The binder covered a largely hydrophobic patch on thioredoxin from Catellatospora, where a short helix lies beside the exposed edge of the β-sheet, and extended to the target's C-terminal helix. All structures and binding outcomes were evaluated computationally, and none was measured.

Target sequence: MGTVEFTTDNFVEQTSGEGITFIDFWAEWCGPCKRFAPVYERAAESHPDITFGKVDTEAQQELAAMFNIQSIPTIMAIRDDVVVYSEPGAMPDAAFTDLIKKVREIDPERLKAAKTEHEDHAH

Starting minibinder (87 residues): DKKLYTVRGYIRMMATSKPASADRRQLIARIKFLKRYLKYLKLGEEERRDTKGSVKFMKDMLKQVKRMVKEAKIREARERKTGGASQ

This is the structural model for those sequences.
Amino acid sequence: MGTVEFTTDNFVEQTSGEGITFIDFWAEWCGPCKRFAPVYERAAESHPDITFGKVDTEAQQELAAMFNIQSIPTIMAIRDDVVVYSEPGAMPDAAFTDLIKKVREIDPERLKAAKTEHEDHAH
Amino acid sequence: DKKLYTVRGYIRMMATSKPASADRRQLIARIKFLKRYLKYLKLGEEERRDTKGSVKFMKDMLKQVKRMVKEAKIREARERKTGGASQ
């Protein structure tokens, strides 16, 4: 199942609901992004139950600005409408495999708490 | 333990954070994104009644980011005046 292009127009739909979604914020001029791309693509082939999105920060400048992307690649993980990881830095296969495992193993009660916590509703 | 946020709460946190620089372009881009998101939520509101809280949430956030742009413009004007006065 390859990767999916995320844009300002489809971002909310792509990141809402049940399941796990990863996002790779990248740009063509970014060497580390190009080195990470095959790691990300292999993970997408190995985990057909997970959505692997990519945001071209040059084409989607509003998304990059919204998330204050200042270093690429930045990897974000969303599980069941909850942001569970958001860090800059390319990863080798082993590290990204471990991250995927950790995202799958997150305690569901933490996800539930995030959805009901007052901070989601506060200023 | 680290706090977790919904996508909506995370967007609020990021949209209302101070930019890493004084560059108003980042704040203006946030406004553009929030306007698109608000449009998307309003379409969903017509289909579902329980999205009103989300629309209000986004409107309040947009107002705050617009205020941040206004404050940045005032600060920039003061810095020019001070810099010019030193000559």

In the starting model, the binder's N-terminal loop ran along the sheet edge, with backbone hydrogen bonds from binder Y5 and V7 to target V83 and D81. Helices 1 and 2 of the binder gathered around target M66 and F67. Each step mutated the current lead, initially this design, and was compared with it.

## Step 1: K2I/R8K/M58T

K2I/R8K/M58T was computed to be unfavorable. Binder K2 had formed a backbone hydrogen bond to target R110, while R8 and M58 had no persistent contacts. The variant could not be placed reliably on the target, and the old contacts do not explain why.

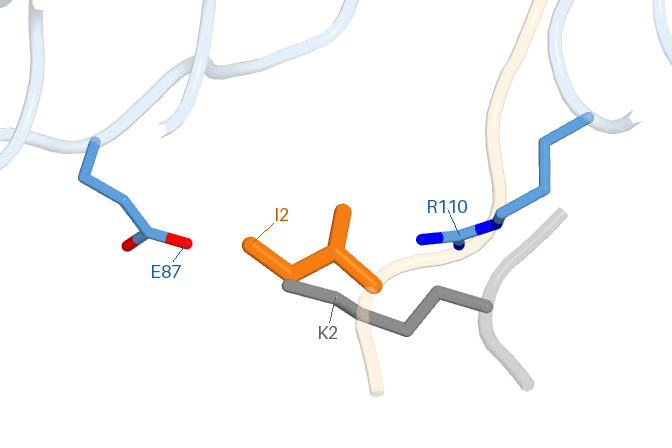
K2I near target E87 and R110, with the old side chain in gray, the new one in orange and target residues in blue. Only one of the repeated predictions is pictured each time, with dashes for its possible hydrogen bonds; the text goes by what most predictions agree on, which may be fewer bonds.

## Step 2: R8K/M61I

The pair R8K/M61I was computed to be favorable and became the current lead. In binder helix 1, K8 formed a salt bridge with target D120, which arginine had not done. Binder position 61, in helix 3, stayed off the target, and L34 lost its contact with target M66. The new charge pair may have helped, although neither mutation was tested alone.

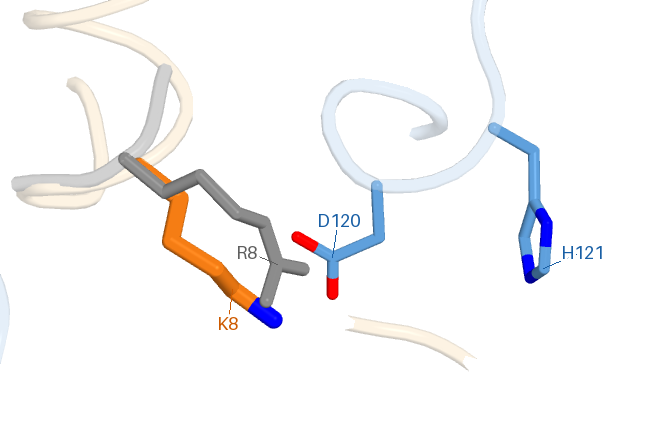
R8K with target D120 and H121.

## Step 3: K2I/S17Y/K35E

K2I/S17Y/K35E proved strongly unfavorable in the calculation. Binder S17 and K35, in helix 2, had no lasting target contacts, and K2's bond to target R110 ran through the backbone. No dependable complex was obtained, and the cause remained unclear.

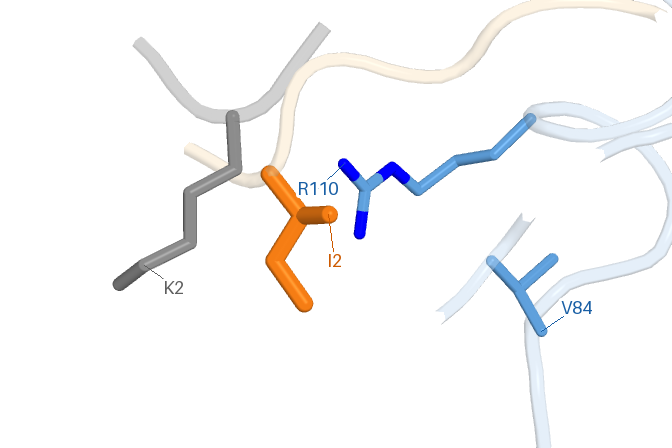
K2I beside target V84 and R110.

## Step 4: I11W/A15L/F33I

The computed effect of I11W/A15L/F33I was unfavorable. All three binder residues had touched target M66, with I11 also reaching target F67, and F33 reaching target F11 and L63. The variant's placement was uncertain. Enlarging two side chains and shrinking the third may have spoiled the fit despite preserving hydrophobicity.

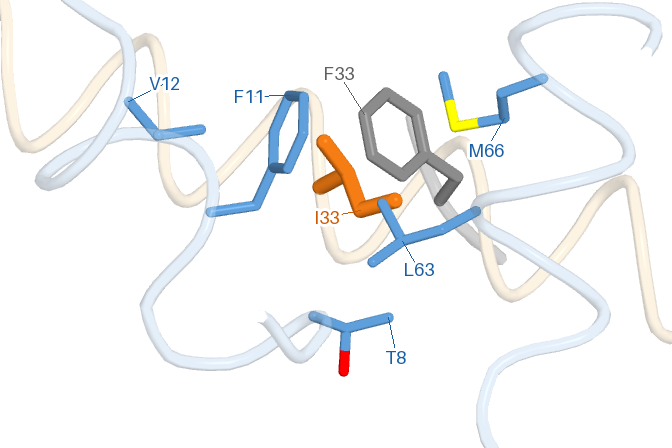
F33I among target T8, F11, V12, L63 and M66.

## Step 5: V7K/R12G/R36S

V7K/R12G/R36S was computed to be highly unfavorable, with no reliable binding mode. Binder V7 had rested against target I78 and D81, R36 had formed salt bridges with target D9 and E62, and R12 had no regular partner. A charge beside I78, the loss of those salt bridges and a flexible glycine in helix 1 could each have contributed.

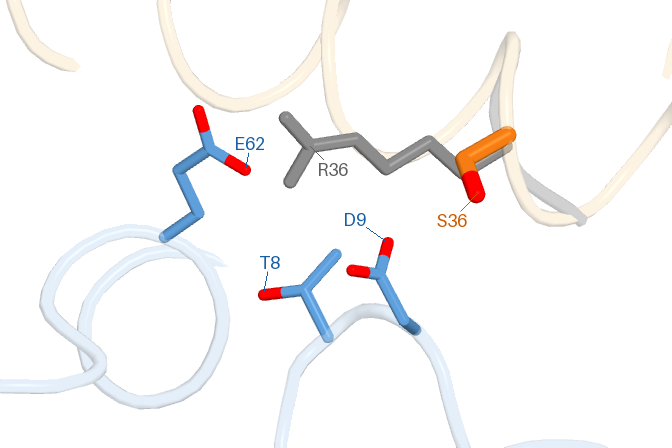
R36S overlaid on the lead's pose, with target T8, D9 and E62.

## Step 6: L4N/Y5K/A15K

For L4N/Y5K/A15K, the computed change was markedly unfavorable. Binder L4 had packed against target V82, V84 and R110, Y5 had paired with the backbone of target V83, and A15 had touched target M66. No trustworthy complex emerged, plausibly because polar groups suited these nonpolar surfaces poorly.

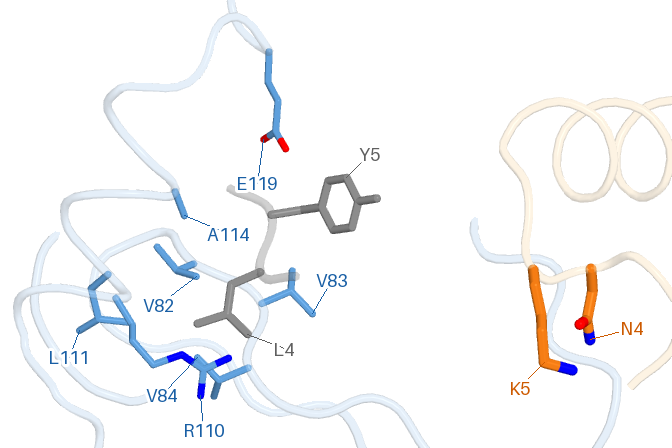
L4N/Y5K overlaid on the lead's pose, near target V82, V83, V84 and R110.

## Step 7: I11M/K32E/F33R

I11M/K32E/F33R was computed to be unfavorable. Binder I11 and F33 had both covered target M66, and K32 had lain against target E62. The new arrangement was unresolved, but arginine would bring charge into a hydrophobic cluster, and glutamate would face another acid.

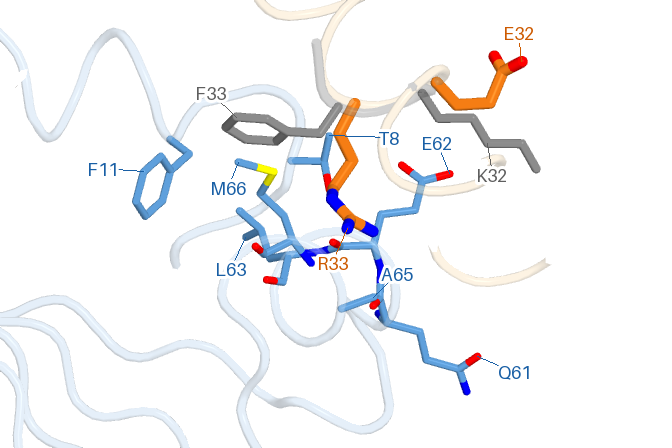
K32E/F33R overlaid on the lead's pose, near target F11, E62, L63 and M66.

## Step 8: K8A/I11H/R30L

A large unfavorable change was computed for K8A/I11H/R30L. Alanine could not keep binder K8's salt bridge to target D120, and histidine put a polar ring where I11 had met target M66 and F67. Binder R30 had also leaned on target M66. Without a credible model of the complex, these effects could not be separated.

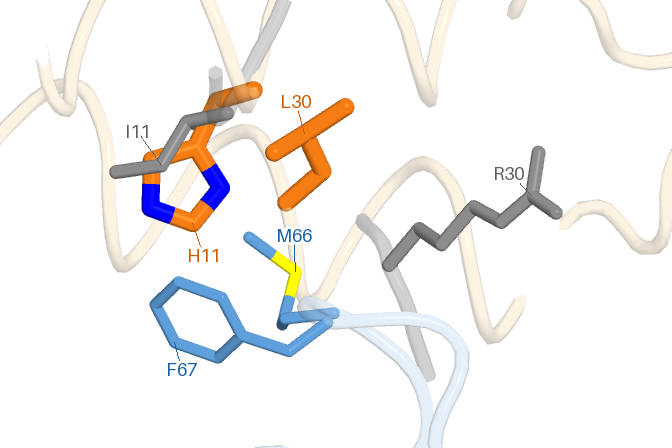
I11H/R30L with target M66 and F67.

## Step 9: T6I/Y40F

T6I/Y40F was computed to be strongly unfavorable and left the binder's position uncertain. Binder T6 had contacted target K115 and hydrogen-bonded to target E119, while Y40 had rested on target V12. Both mutations removed a hydroxyl group, and the one at position 6 may have been needed for the bond to E119.

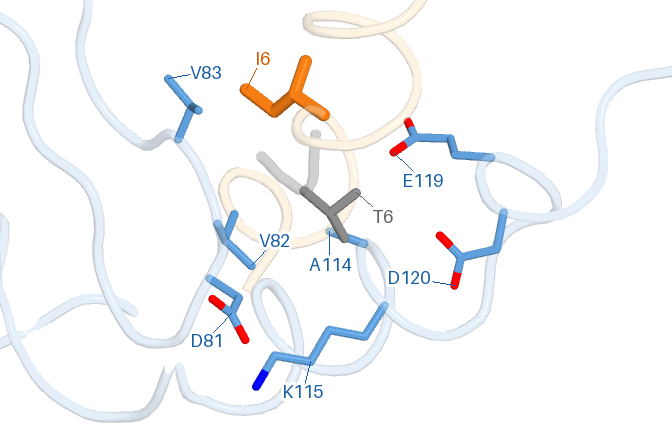
T6I overlaid on the lead's pose, near target K115 and E119.

## Step 10: L4I/V7G

The calculation found L4I/V7G very unfavorable, with no convincing placement. Binder L4 and V7 had held the sheet edge, at target V82 and V84 and at target I78 and D81, respectively. Isoleucine branches closer to the backbone than leucine, while glycine offers no side chain for packing. Either could have loosened this attachment.

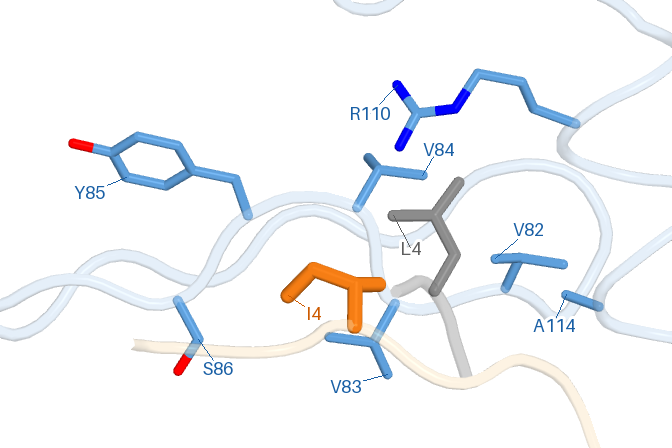
L4I overlaid on the lead's pose, near target V82, V84 and R110.

## Step 11: K2I/A20L/D23R

K2I/A20L/D23R was computed to be strongly favorable and became the current lead. In binder helix 2, D23 had lacked a partner, whereas R23 hydrogen-bonded to target N68 and to the backbone of target A65 and I69, and packed against A65 and N68. Binder I2 only grazed target R110, and L20 lost alanine's faint contact with target Q70. The long, multiply donating arginine is the likeliest contributor, though it was not isolated.

The binder also shifted. Its V7 reached target F67, its E46 paired with target R35, and its R49 came near the like charge of target K34. Binder K8 lost target D120, and A15 and R30 left target M66.

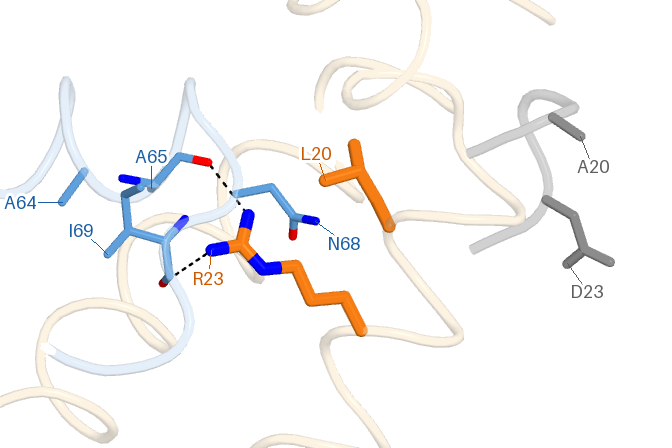
A20L/D23R with target A64, A65, N68 and I69, the old binder overlaid on the new pose.

## Step 12: Q26P/E46M

Q26P/E46M was computed to be highly unfavorable. Binder M46 lost the salt bridge to target R35, and position 26 traded a marginal contact with target Q70 for one with target A65. The binder moved: R23 lost its hydrogen bonds to target A65 and N68, and V7 left target F67. New packing on target E62, M66 and F67 evidently did not compensate. Proline may have distorted helix 2 about a turn from R23.

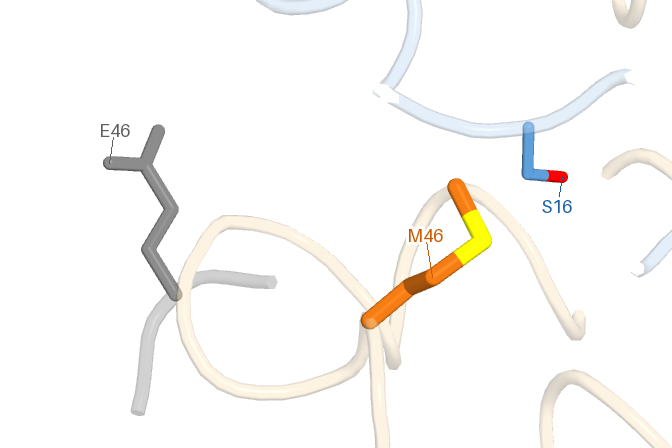
E46M near target S16, the old binder overlaid on the new pose.

## Step 13: Y37K/K56D

Y37K/K56D was computed to be essentially neutral and was not retained. Binder position 37 was off the target before and after, and D56 lost lysine's slight contact with target E58. Elsewhere, binder Y5 gained target H118 and R49 moved away from target K34. Both mutated sites were peripheral, consistent with the outcome.

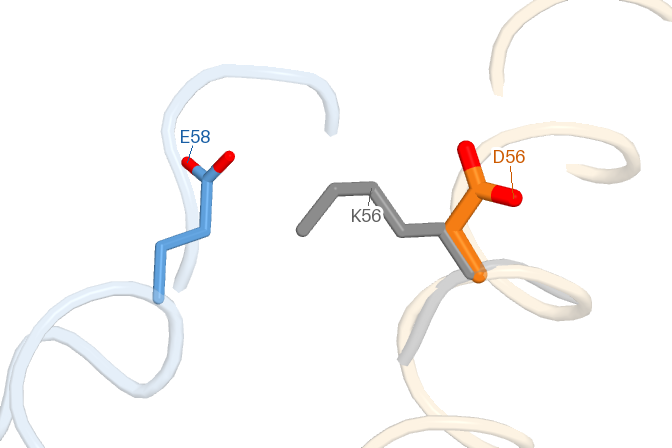
K56D beside target E58.

## Step 14: K3H/R49Y/M58Y

The computed outcome of K3H/R49Y/M58Y was unfavorable. Binder H3 lost lysine's salt bridge with target E117. Y49 packed on target W29 instead of bonding to its backbone, and Y58 gained a hydrogen bond to the backbone of target Q70. However, neighboring binder F57 lost target I69 and Q70, so the new contacts may have come at the expense of better ones.

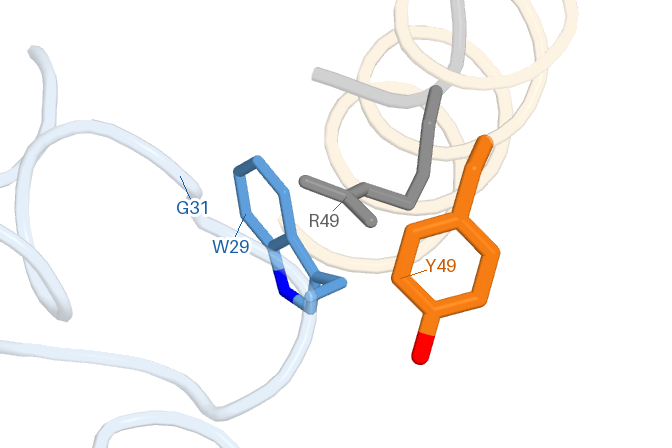
R49Y with target W29 and G31.

## Step 15: A22K/E46D/M58T

A22K/E46D/M58T was computed to be strongly unfavorable, and no reliable complex was found. Binder A22 had been off the target, E46 had paired with target R35, and M58 had only brushed target Q70. The shorter aspartate might not reach R35, but the contacts did not establish a cause.

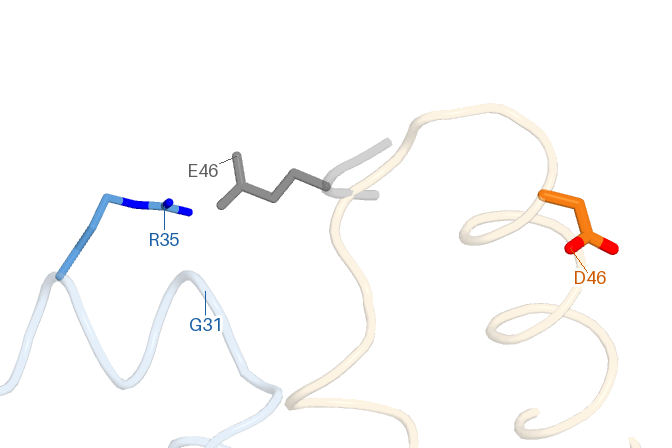
E46D overlaid on the lead's pose, with target G31 and R35.

## Step 16: I11M/F57H

An unfavorable effect was computed for I11M/F57H. Binder M11 kept target F67 but lost M66. Binder F57 had nestled among target W29, T57 and I69 to I72, whereas H57 packed only on T57 and Q70. It also bonded to the backbone of target I69, a partner that binder R23 lost. Despite new contacts with target Q70 and H118, the smaller, more polar ring probably filled this site less well.

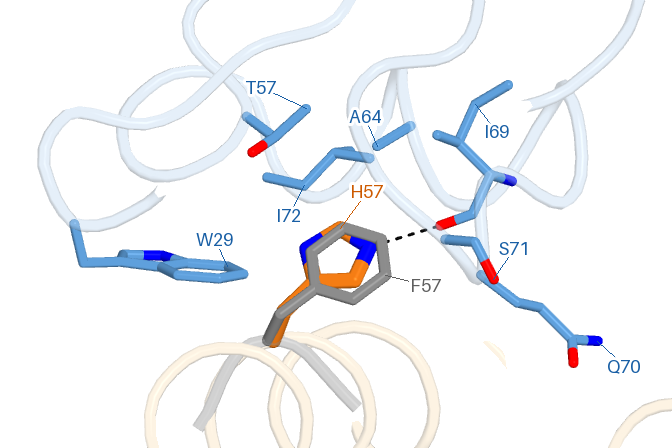
F57H among target W29, T57, I69, Q70, S71 and I72.

## Step 17: R30V/M68I

R30V/M68I was computed to be sharply unfavorable, leaving the binding mode undefined. Binder R30 had hydrogen-bonded to target Q70, and M68 had covered target A65. Valine's side chain cannot form that bond, and both replacements are shorter and β-branched, which may have reduced their reach or strained the helices.

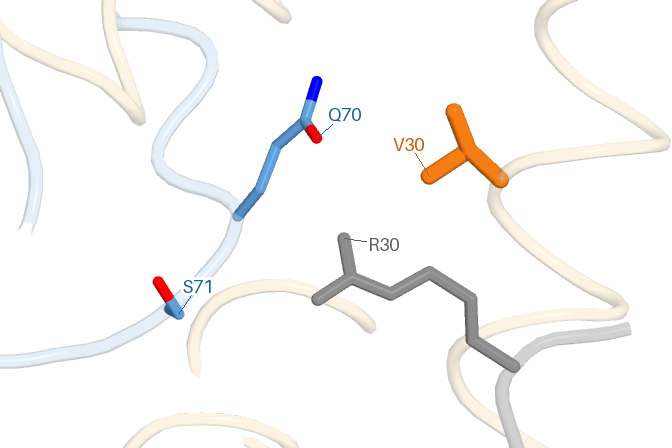
R30V overlaid on the lead's pose, with target Q70 and S71.

## Step 18: S17Y/Y37K/E46D

S17Y/Y37K/E46D was computed to be favorable and became the current lead. None of the three new residues held a target contact, so the salt bridge from binder position 46 to target R35 was dispensable here. Binder Y10 gained a hydrogen bond to the backbone of target F67 and lost its packing on target M76. The benefit was presumably indirect, and the contacts explain little of it.

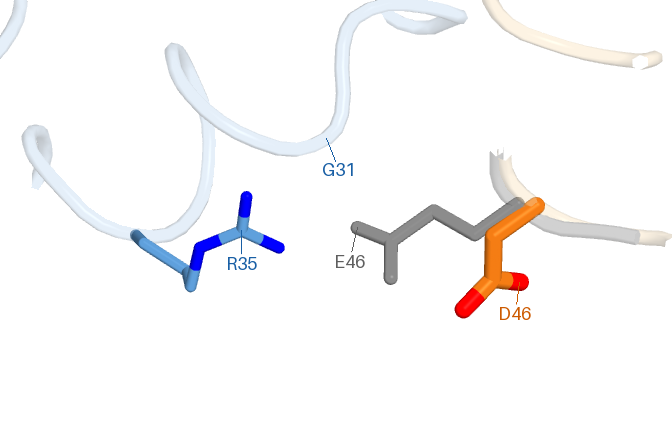
E46D with target G31 and R35.

## Final design

The step 18 design was the best overall, with a confidently modelled interface and predicted binding far better than at the start. It carried K2I/R8K/S17Y/A20L/D23R/Y37K/E46D/M61I.

Final sequence: DIKLYTVKGYIRMMATYKPLSARRRQLIARIKFLKRKLKYLKLGEDERRDTKGSVKFMKDILKQVKRMVKEAKIREARERKTGGASQ

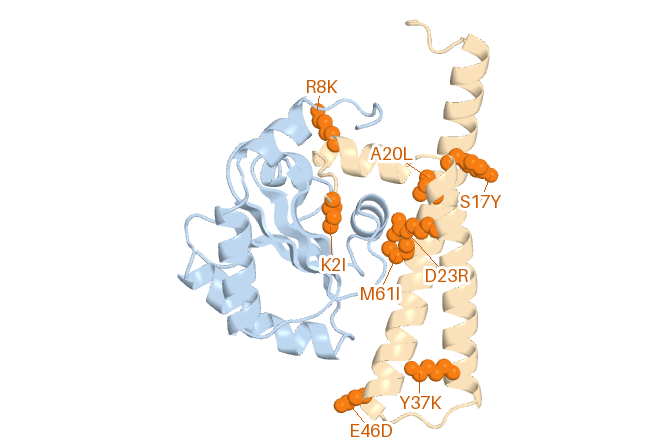
The final complex, with the target in pale blue, the binder in pale orange and side chains that differ from the start as orange spheres.

## What the target wants from a binder

The predictions favored a binder that pairs its backbone with the sheet edge at target D81 and V83, supported by hydrophobic side chains. Binder L4 lay on target V82 and V84, while V7, Y10 and I11 surrounded target F67, with I11 also covering M66. A small polar residue, threonine, appeared to suit binder position 6.

At the end of the target's short helix, they favored a long hydrogen-bond donor, binder R23, reaching target A65, N68 and I69. They also favored a nonpolar aromatic ring, binder F57, between target W29 and I69 to I72. Binder helix 3 completed the interface with I61 and M68 on target A65, D60 and Q64 at target Q61, and R67 paired with target E62.

The predictions argued against polar or charged replacements at the hydrophobic anchors, glycine at binder position 7 and proline near R23, although each was tested only alongside other mutations. Peripheral salt bridges to target D120 and R35 were lost in steps that improved predicted binding, so keeping the central packing and hydrogen bonds appeared to matter more.